# Shaping a nanobody against the RelE toxin

A tyrosine on a helix, with two phenylalanines nearby, marks the site considered here on the addiction module toxin RelE from the Microgenomates group. Aliphatic side chains extend this aromatic patch, and charged and polar residues surround it. All structures and binding outcomes described here are computed rather than measured.

Target sequence: MLKIKRKGTFNTQYRNLTQESPESIGVIDSQVRLFAKNPKDTRVKNHLLKRKLKGKWAFSITDDIRIVYEWQAKNTVRFLRIGPHTTAYKDKGLQSKT

Starting nanobody sequence: EVQLVESGGGLVQPGGSLRLSCAASGFTDDDPLMSWVRQAPGKGLEWVATISTILGIPDYVDSVQGRFTISRDNAKKSLYLQMNSLRAEDTAVYYCARPLSGSSRRSLPFDKRGQGTLVTVSS

Computed backbone of the complex, before any changes:
Amino acid sequence: MLKIKRKGTFNTQYRNLTQESPESIGVIDSQVRLFAKNPKDTRVKNHLLKRKLKGKWAFSITDDIRIVYEWQAKNTVRFLRIGPHTTAYKDKGLQSKT
Amino acid sequence: EVQLVESGGGLVQPGGSLRLSCAASGFTDDDPLMSWVRQAPGKGLEWVATISTILGIPDYVDSVQGRFTISRDNAKKSLYLQMNSLRAEDTAVYYCARPLSGSSRRSLPFDKRGQGTLVTVSS
Repeated sequence: MLKIKRKGTFNTQYRNLTQESPESIGVIDSQVRLFAKNPKDTRVKNHLLKRKLKGKWAFSITDDIRIVYEWQAKNTVRFLRIGPHTTAYKDKGLQSKT
Repeated sequence: EVQLVESGGGLVQPGGSLRLSCAASGFTDDDPLMSWVRQAPGKGLEWVATISTILGIPDYVDSVQGRFTISRDNAKKSLYLQMNSLRAEDTAVYYCARPLSGSSRRSLPFDKRGQGTLVTVSS
């Protein structure tokens, strides 16, 4: 299975999400296990991101919730963000919308 | 069958440190959370800390933030609580526990808990 590291931003977003929606804890755990076992599993819809997040990746927790991550080594990823599709891909600021 | 055994409690002076351990057996990898809770003499249960099973993300009650560290060893099925800068108000029986299925991180009804380990912080 992949080694998973986490950024502080991810941890904060995870705690906020799971406090607001406690039922998401199990869904996140299940999808992260699938991803860590095989990131090419079609159920996680893993894909490379473009534009502001060029070189980063994302996979799905639900139809709306995504995890954004980056590779750090052959068998190690770092989770950067988690949240709704509209916020998980946004960087702060101006380029997401005027 | 699920069994939890806490250890590592004892008598320490204020400002001291202790490391609590919880040995778990009978748990499956499907359980999403593990927690430490405590009960001070004559008081109710208080949630202390929780860690997710796959992600290892910790959460703490405000009164211990920065002083306590929860960790998990997935290979050993063990849960730990490193307690630093201990205060008299940390005196309690400490339990490791699993939240009820579908419960929030800070939910107090727990499915299972061990017999506990006593921590006494006194000069």

Residues are numbered sequentially along each chain, without an antibody numbering scheme. In the starting model, the binder's CDR2 loop lays I54, L55 and I57 across a target surface that includes Y14, F10 and V32. Each variant is built on the current lead and compared with it, beginning with this starting design.

## CDR2 and the aromatic patch

Does I57E/R106H sacrifice binding strength? Yes, predicted strength drops. In the current lead, I57 rests against target R6, F10 and Y14, while R106 in CDR3 grazes target Q19. The variant cannot be placed reliably, so its contacts are unknown. Burying a charged glutamate beside aromatic rings is a plausible cost, though R106H may contribute.

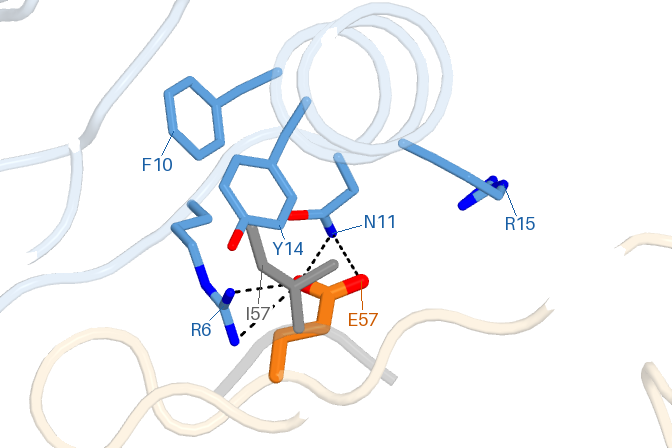
Binder mutation I57E is shown near target R6, F10 and Y14, with the old side chain gray, the new one orange and target residues blue. In every panel, a dashed line is a polar contact in that particular model; a bond that most other predictions lack is treated as absent in the text.

Does I54K/I57D undermine what the current lead already does well? Yes, modelled binding is weaker. Binder I54 normally lies against target D29, V32 and R33, and I57 covers the aromatic patch. No dependable pose emerges with both replaced. Lysine and aspartate prefer water, so they probably substitute poorly for hydrocarbon side chains pressed against the target.

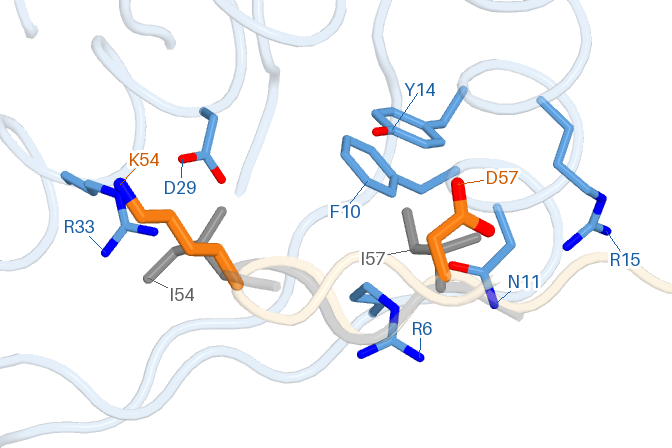
The I54K/I57D variant is laid onto the earlier pose, beside target F10, Y14, D29 and R33.

Does S52D/L55Y strengthen the binder's hold? No, binding is predicted to weaken. Binder S52 only brushes target Y14, but L55 nestles among target F10, Y14, V32 and F79 and makes a backbone hydrogen bond to target R6. The variant's placement is uncertain. Tyrosine may be too bulky for the leucine's space, although this pair cannot separate the two mutations.

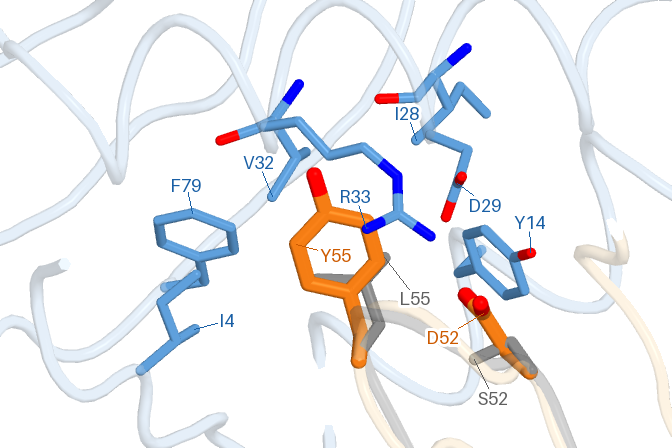
The S52D/L55Y variant is laid onto the earlier pose, near target Y14, I28, V32 and F79.

Does I57A/S104G give up binding strength? Yes, the computed hold loosens, and no clear pose remains. Binder S104 in CDR3 has no stable contact to lose, whereas I57 leans on target R6, F10 and Y14. Alanine adds no charge, which suggests that position 57 needs some bulk as well. Glycine could also make CDR3 more flexible.

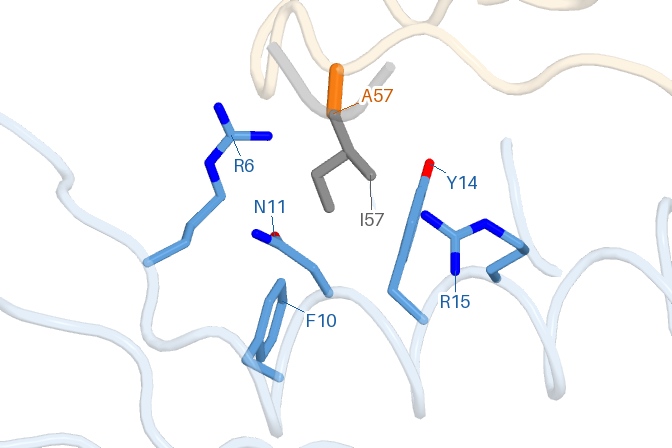
Binder mutation I57A is shown with target R6, F10, N11, Y14 and R15.

## The loops along the target's helices

Does T53S/R105Y undermine the current lead? No, it builds on it, with a large predicted gain, and becomes the current lead. Binder T53 hydrogen bonds to target D29 and R33, and serine keeps the bond to R33. Binder R105 has no steady partner, whereas the new tyrosine settles against target Q19.

Elsewhere, binder S104 gains a hydrogen bond to target Q19, P32 meets target D29, and L55 adds packing against target R6. The flat tyrosine ring may help anchor CDR3 while the smaller serine lets CDR2 settle, but neither mutation can claim the gain alone.

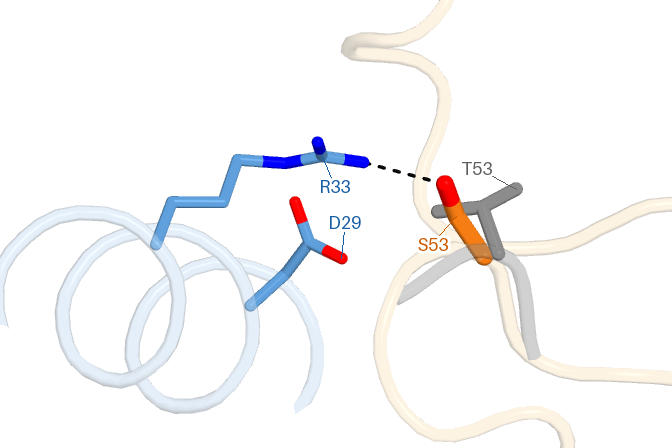
Binder mutation T53S is shown beside target D29 and R33.

Does D31E/S103I tighten the hold on the target? Yes, predicted binding improves, and both mutations are carried forward. Binder position 31 in CDR1 has no lasting contact before or after, and position 103 in CDR3 only skims target P22 with either side chain. Binder P32 even loses packing against target I25. The contacts do not explain this gain.

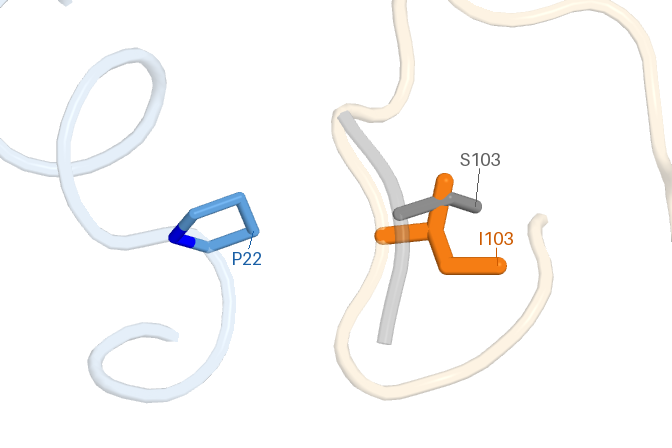
Binder mutation S103I is shown next to target P22.

Does D29L/Y105F sacrifice binding strength? Yes, the predicted loss is large. The binder's D29 lightly touches target R33, and leucine gives up that contact along with the complementary charge. In the current lead, Y105 brushes target R15, T18, Q19 and I25, whereas phenylalanine settles on I25.

Binder S104 gains packing against target P22, but I57 leaves target N11, and both P58 and D59 lose their contacts with target R15. Removing the hydroxyl may draw the ring toward a more hydrophobic spot and shift the binder, though D29L could share the blame.

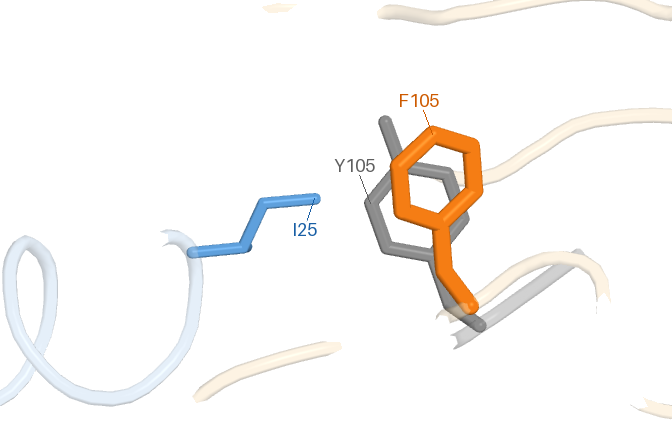
Binder mutation Y105F is shown at target I25, with the old binder laid onto the new pose.

Does D29S/D30E undercut the current lead? No, it keeps pace in the predictions, though it is not adopted. Binder position 29 loses its faint contact with target R33. Binder D30 grazes target D29 and R33, while glutamate grazes only R33 and retains the negative charge. The light contact from binder position 29 therefore seems dispensable here.

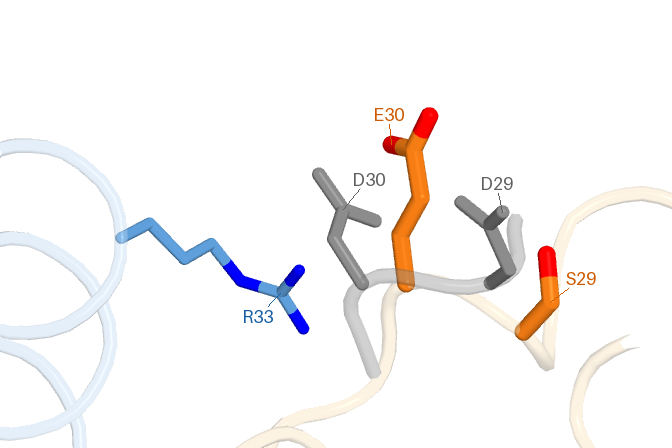
Binder mutations D29S/D30E are shown near target R33.

Does P32N/I54H strengthen the interaction? No, modelled binding is far weaker. Binder P32 sits against target D29, a contact that asparagine fails to maintain. Histidine at 54 still reaches target D29 and R33 but misses the hydrophobic V32, and binder S53 loses its hydrogen bond to target R33. A polar ring may fit poorly here, and removing proline may loosen CDR1.

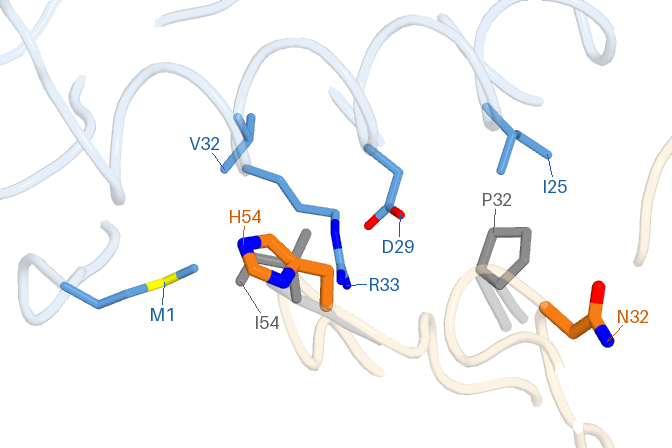
Binder mutations P32N/I54H are shown with target I25, D29, V32 and R33.

Does I103L/S104V cost binding strength? Yes, computed strength falls sharply. Leucine drops the slight contact between binder I103 and target P22. Valine has no hydroxyl to continue the hydrogen bond from binder S104 to target Q19, and merely brushes P22. Binder L55 also stops packing against target R6. Losing a polar anchor in CDR3 is a likely contributor.

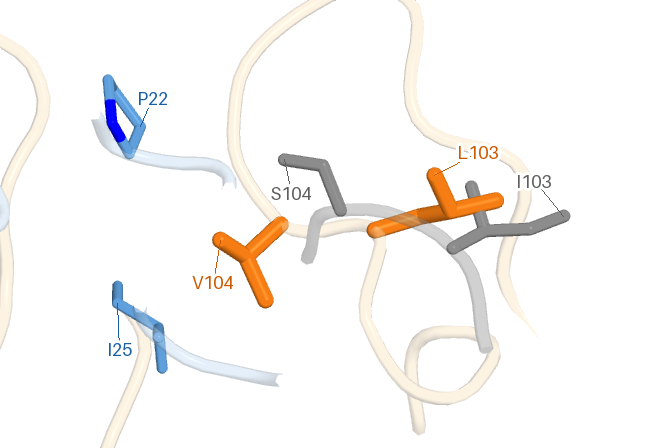
Binder mutations I103L/S104V are shown near target P22 and I25, with the old binder laid onto the new pose.

## The CDR2 core and its neighbors

Does S52D/I54V undermine what the current lead does well? No, it improves predicted binding and becomes the current lead. Where binder S52 just reaches target Y14, aspartate packs against it. Valine at 54 preserves the isoleucine's contacts with target D29, V32 and R33 using a smaller branched side chain.

Closer packing at 52 may help, but neither mutation is isolated. S52D also appears in the unsuccessful S52D/L55Y, which points toward L55Y as the problem there, although the surrounding sequence differs.

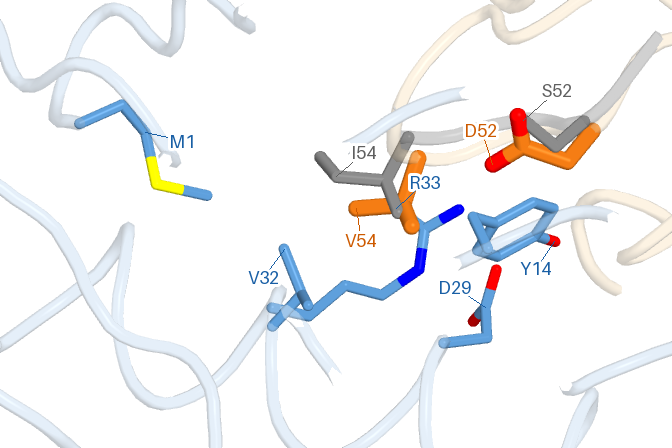
Binder mutations S52D/I54V are shown with target Y14, D29, V32 and R33.

Does P32V/G102A give the binder a firmer hold? No, binding is expected to be much weaker. Binder P32 now only skims target I25 and D29, and G102 in CDR3 skims target P22. The variant has no trustworthy pose. Such light contacts explain little, but proline and glycine have unusual backbone preferences, so loop shape may be at stake.

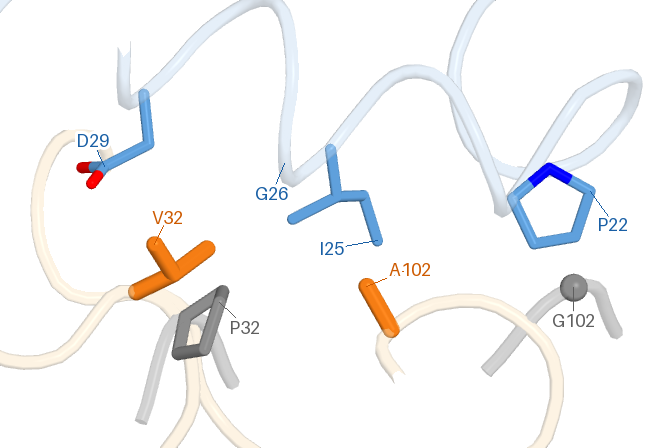
Binder mutations P32V/G102A are shown beside target P22, I25, G26 and D29.

Does D30N/L55V sacrifice binding strength? Yes, by a wide predicted margin. In the current lead, D30 forms a salt bridge with target R33, and L55 fits against target R6, F10, Y14 and F79. The new contacts cannot be assigned. Asparagine lacks the charge for a salt bridge, and valine may be too short for the leucine's space, so either could matter.

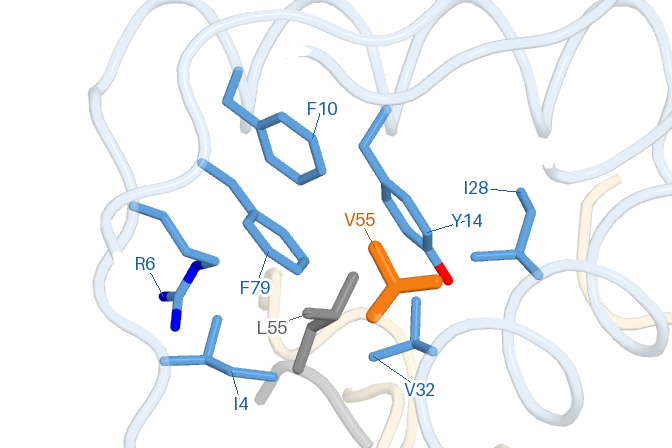
Binder mutation L55V is shown near target R6, F10, Y14 and F79, with the variant laid onto the earlier pose.

Does L33V/V54I erode the current lead's hold? No, modelled binding stays about level, and the lead is unchanged. Binder position 33 still rests on target I25, and position 54 on target D29, V32 and R33, while binder Y105 gains packing against I25. These conservative swaps keep the hydrocarbon character of both positions, which probably explains why they are tolerated together.

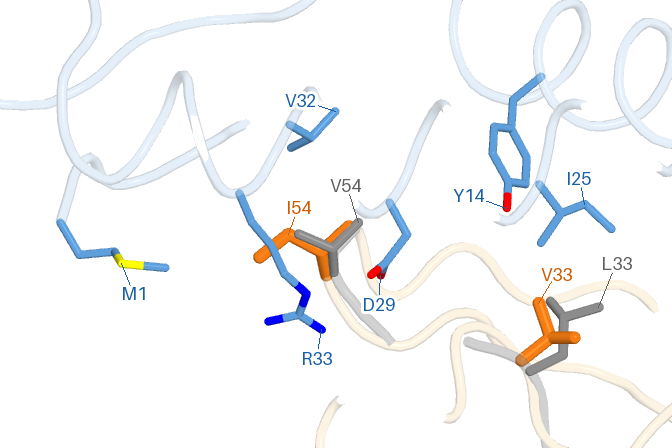
Binder mutations L33V/V54I are shown with target I25, D29, V32 and R33.

Does P32S/G56R strengthen binding? No, the predicted hold is far weaker, with no settled pose. Beforehand, binder P32 grazes target I25 and D29, and G56 in CDR2 grazes target R6. Arginine would bring bulk and a like charge toward R6, while serine would remove the proline's restraint on CDR1. Both are plausible causes.

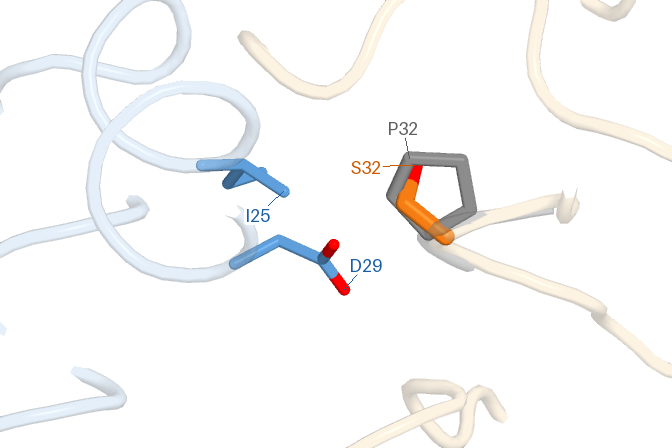
Binder mutation P32S is shown near target I25 and D29, with the variant laid onto the earlier pose.

Does D52K/I57F give up binding strength? Yes, the computed loss is large. Binder D52 lies against target Y14, and I57 spans target R6, F10, N11, Y14 and R15. The variant cannot be positioned with confidence. Lysine reverses a charge on a loop facing target arginines, and phenylalanine, though hydrophobic, may not match the isoleucine's shape.

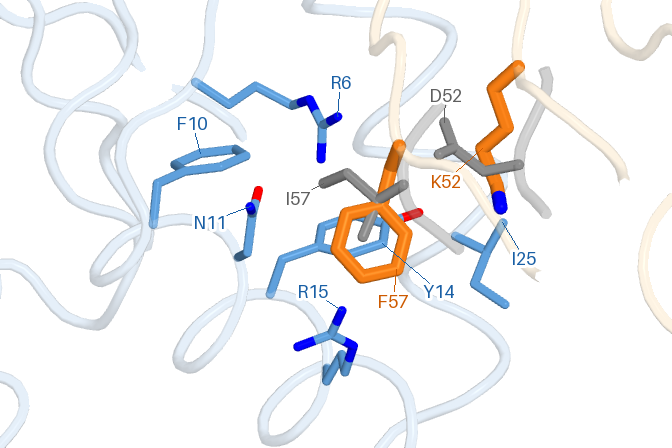
Binder mutations D52K/I57F are shown with target R6, F10, Y14 and R15.

## CDR3 at the edge of the site

Does I103P/S104I undermine the current lead? Yes, predicted binding suffers greatly. Binder I103 lightly contacts target P22 and S104 hydrogen bonds to target Q19, but the variant yields no reliable pose. Isoleucine cannot replace the serine hydroxyl, echoing the earlier S104V, and proline may also bend the loop unfavorably.

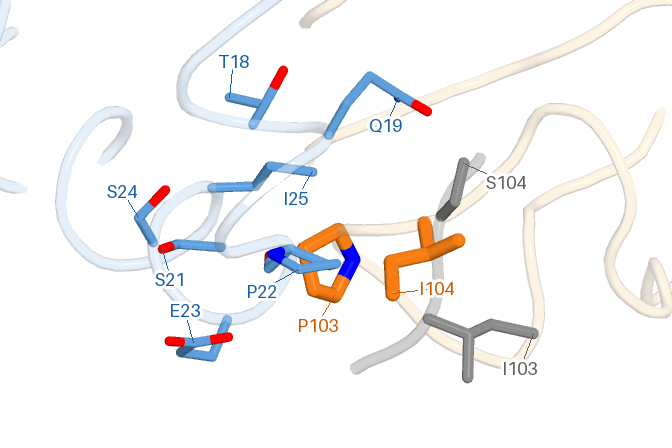
The I103P/S104I variant is laid onto the earlier pose, near target T18, Q19, P22 and I25.

## What this target wants from a binder

The best design overall carries D31E/S52D/T53S/I54V/S103I/R105Y. It is predicted to bind far better than the starting nanobody, and its interface is modelled with confidence.

Final sequence: EVQLVESGGGLVQPGGSLRLSCAASGFTDDEPLMSWVRQAPGKGLEWVATIDSVLGIPDYVDSVQGRFTISRDNAKKSLYLQMNSLRAEDTAVYYCARPLSGISYRSLPFDKRGQGTLVTVSS

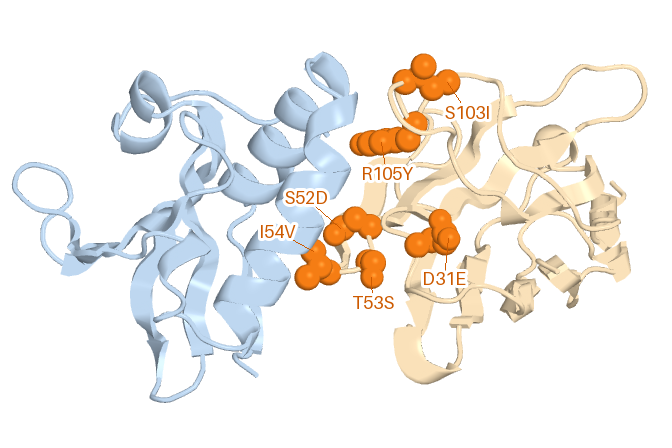
The final complex is shown with the target pale blue, the binder pale orange and side chains that differ from the start as orange spheres.

The predictions favor a closely fitted aliphatic core in the binder's CDR2: leucine at 55 and isoleucine at 57 against target F10 and Y14, with valine or isoleucine at 54 against target V32. Beside this core, aspartate at 52 suits target Y14, and leucine or valine at 33 covers target I25.

Around the core, they favor polar partners. Target R33 takes a salt bridge from binder D30 and a hydrogen bond from S53. Target R15 takes a salt bridge from binder D59 and a backbone hydrogen bond from P58. Target Q19 hydrogen bonds with binder S104 and is flanked by binder Y105 and R106.

Because the mutations come in pairs, the cautions about single positions are inferences. In the binder, the predictions disfavor charged or aromatic side chains at 54 and 57, shrinking 55 or 57, enlarging 55, and hydrophobic residues at 104. Every variant that replaces P32, G56, G102 or Y105 also fares much worse, so the predictions favor keeping both the loop-shaping residues and the tyrosine hydroxyl.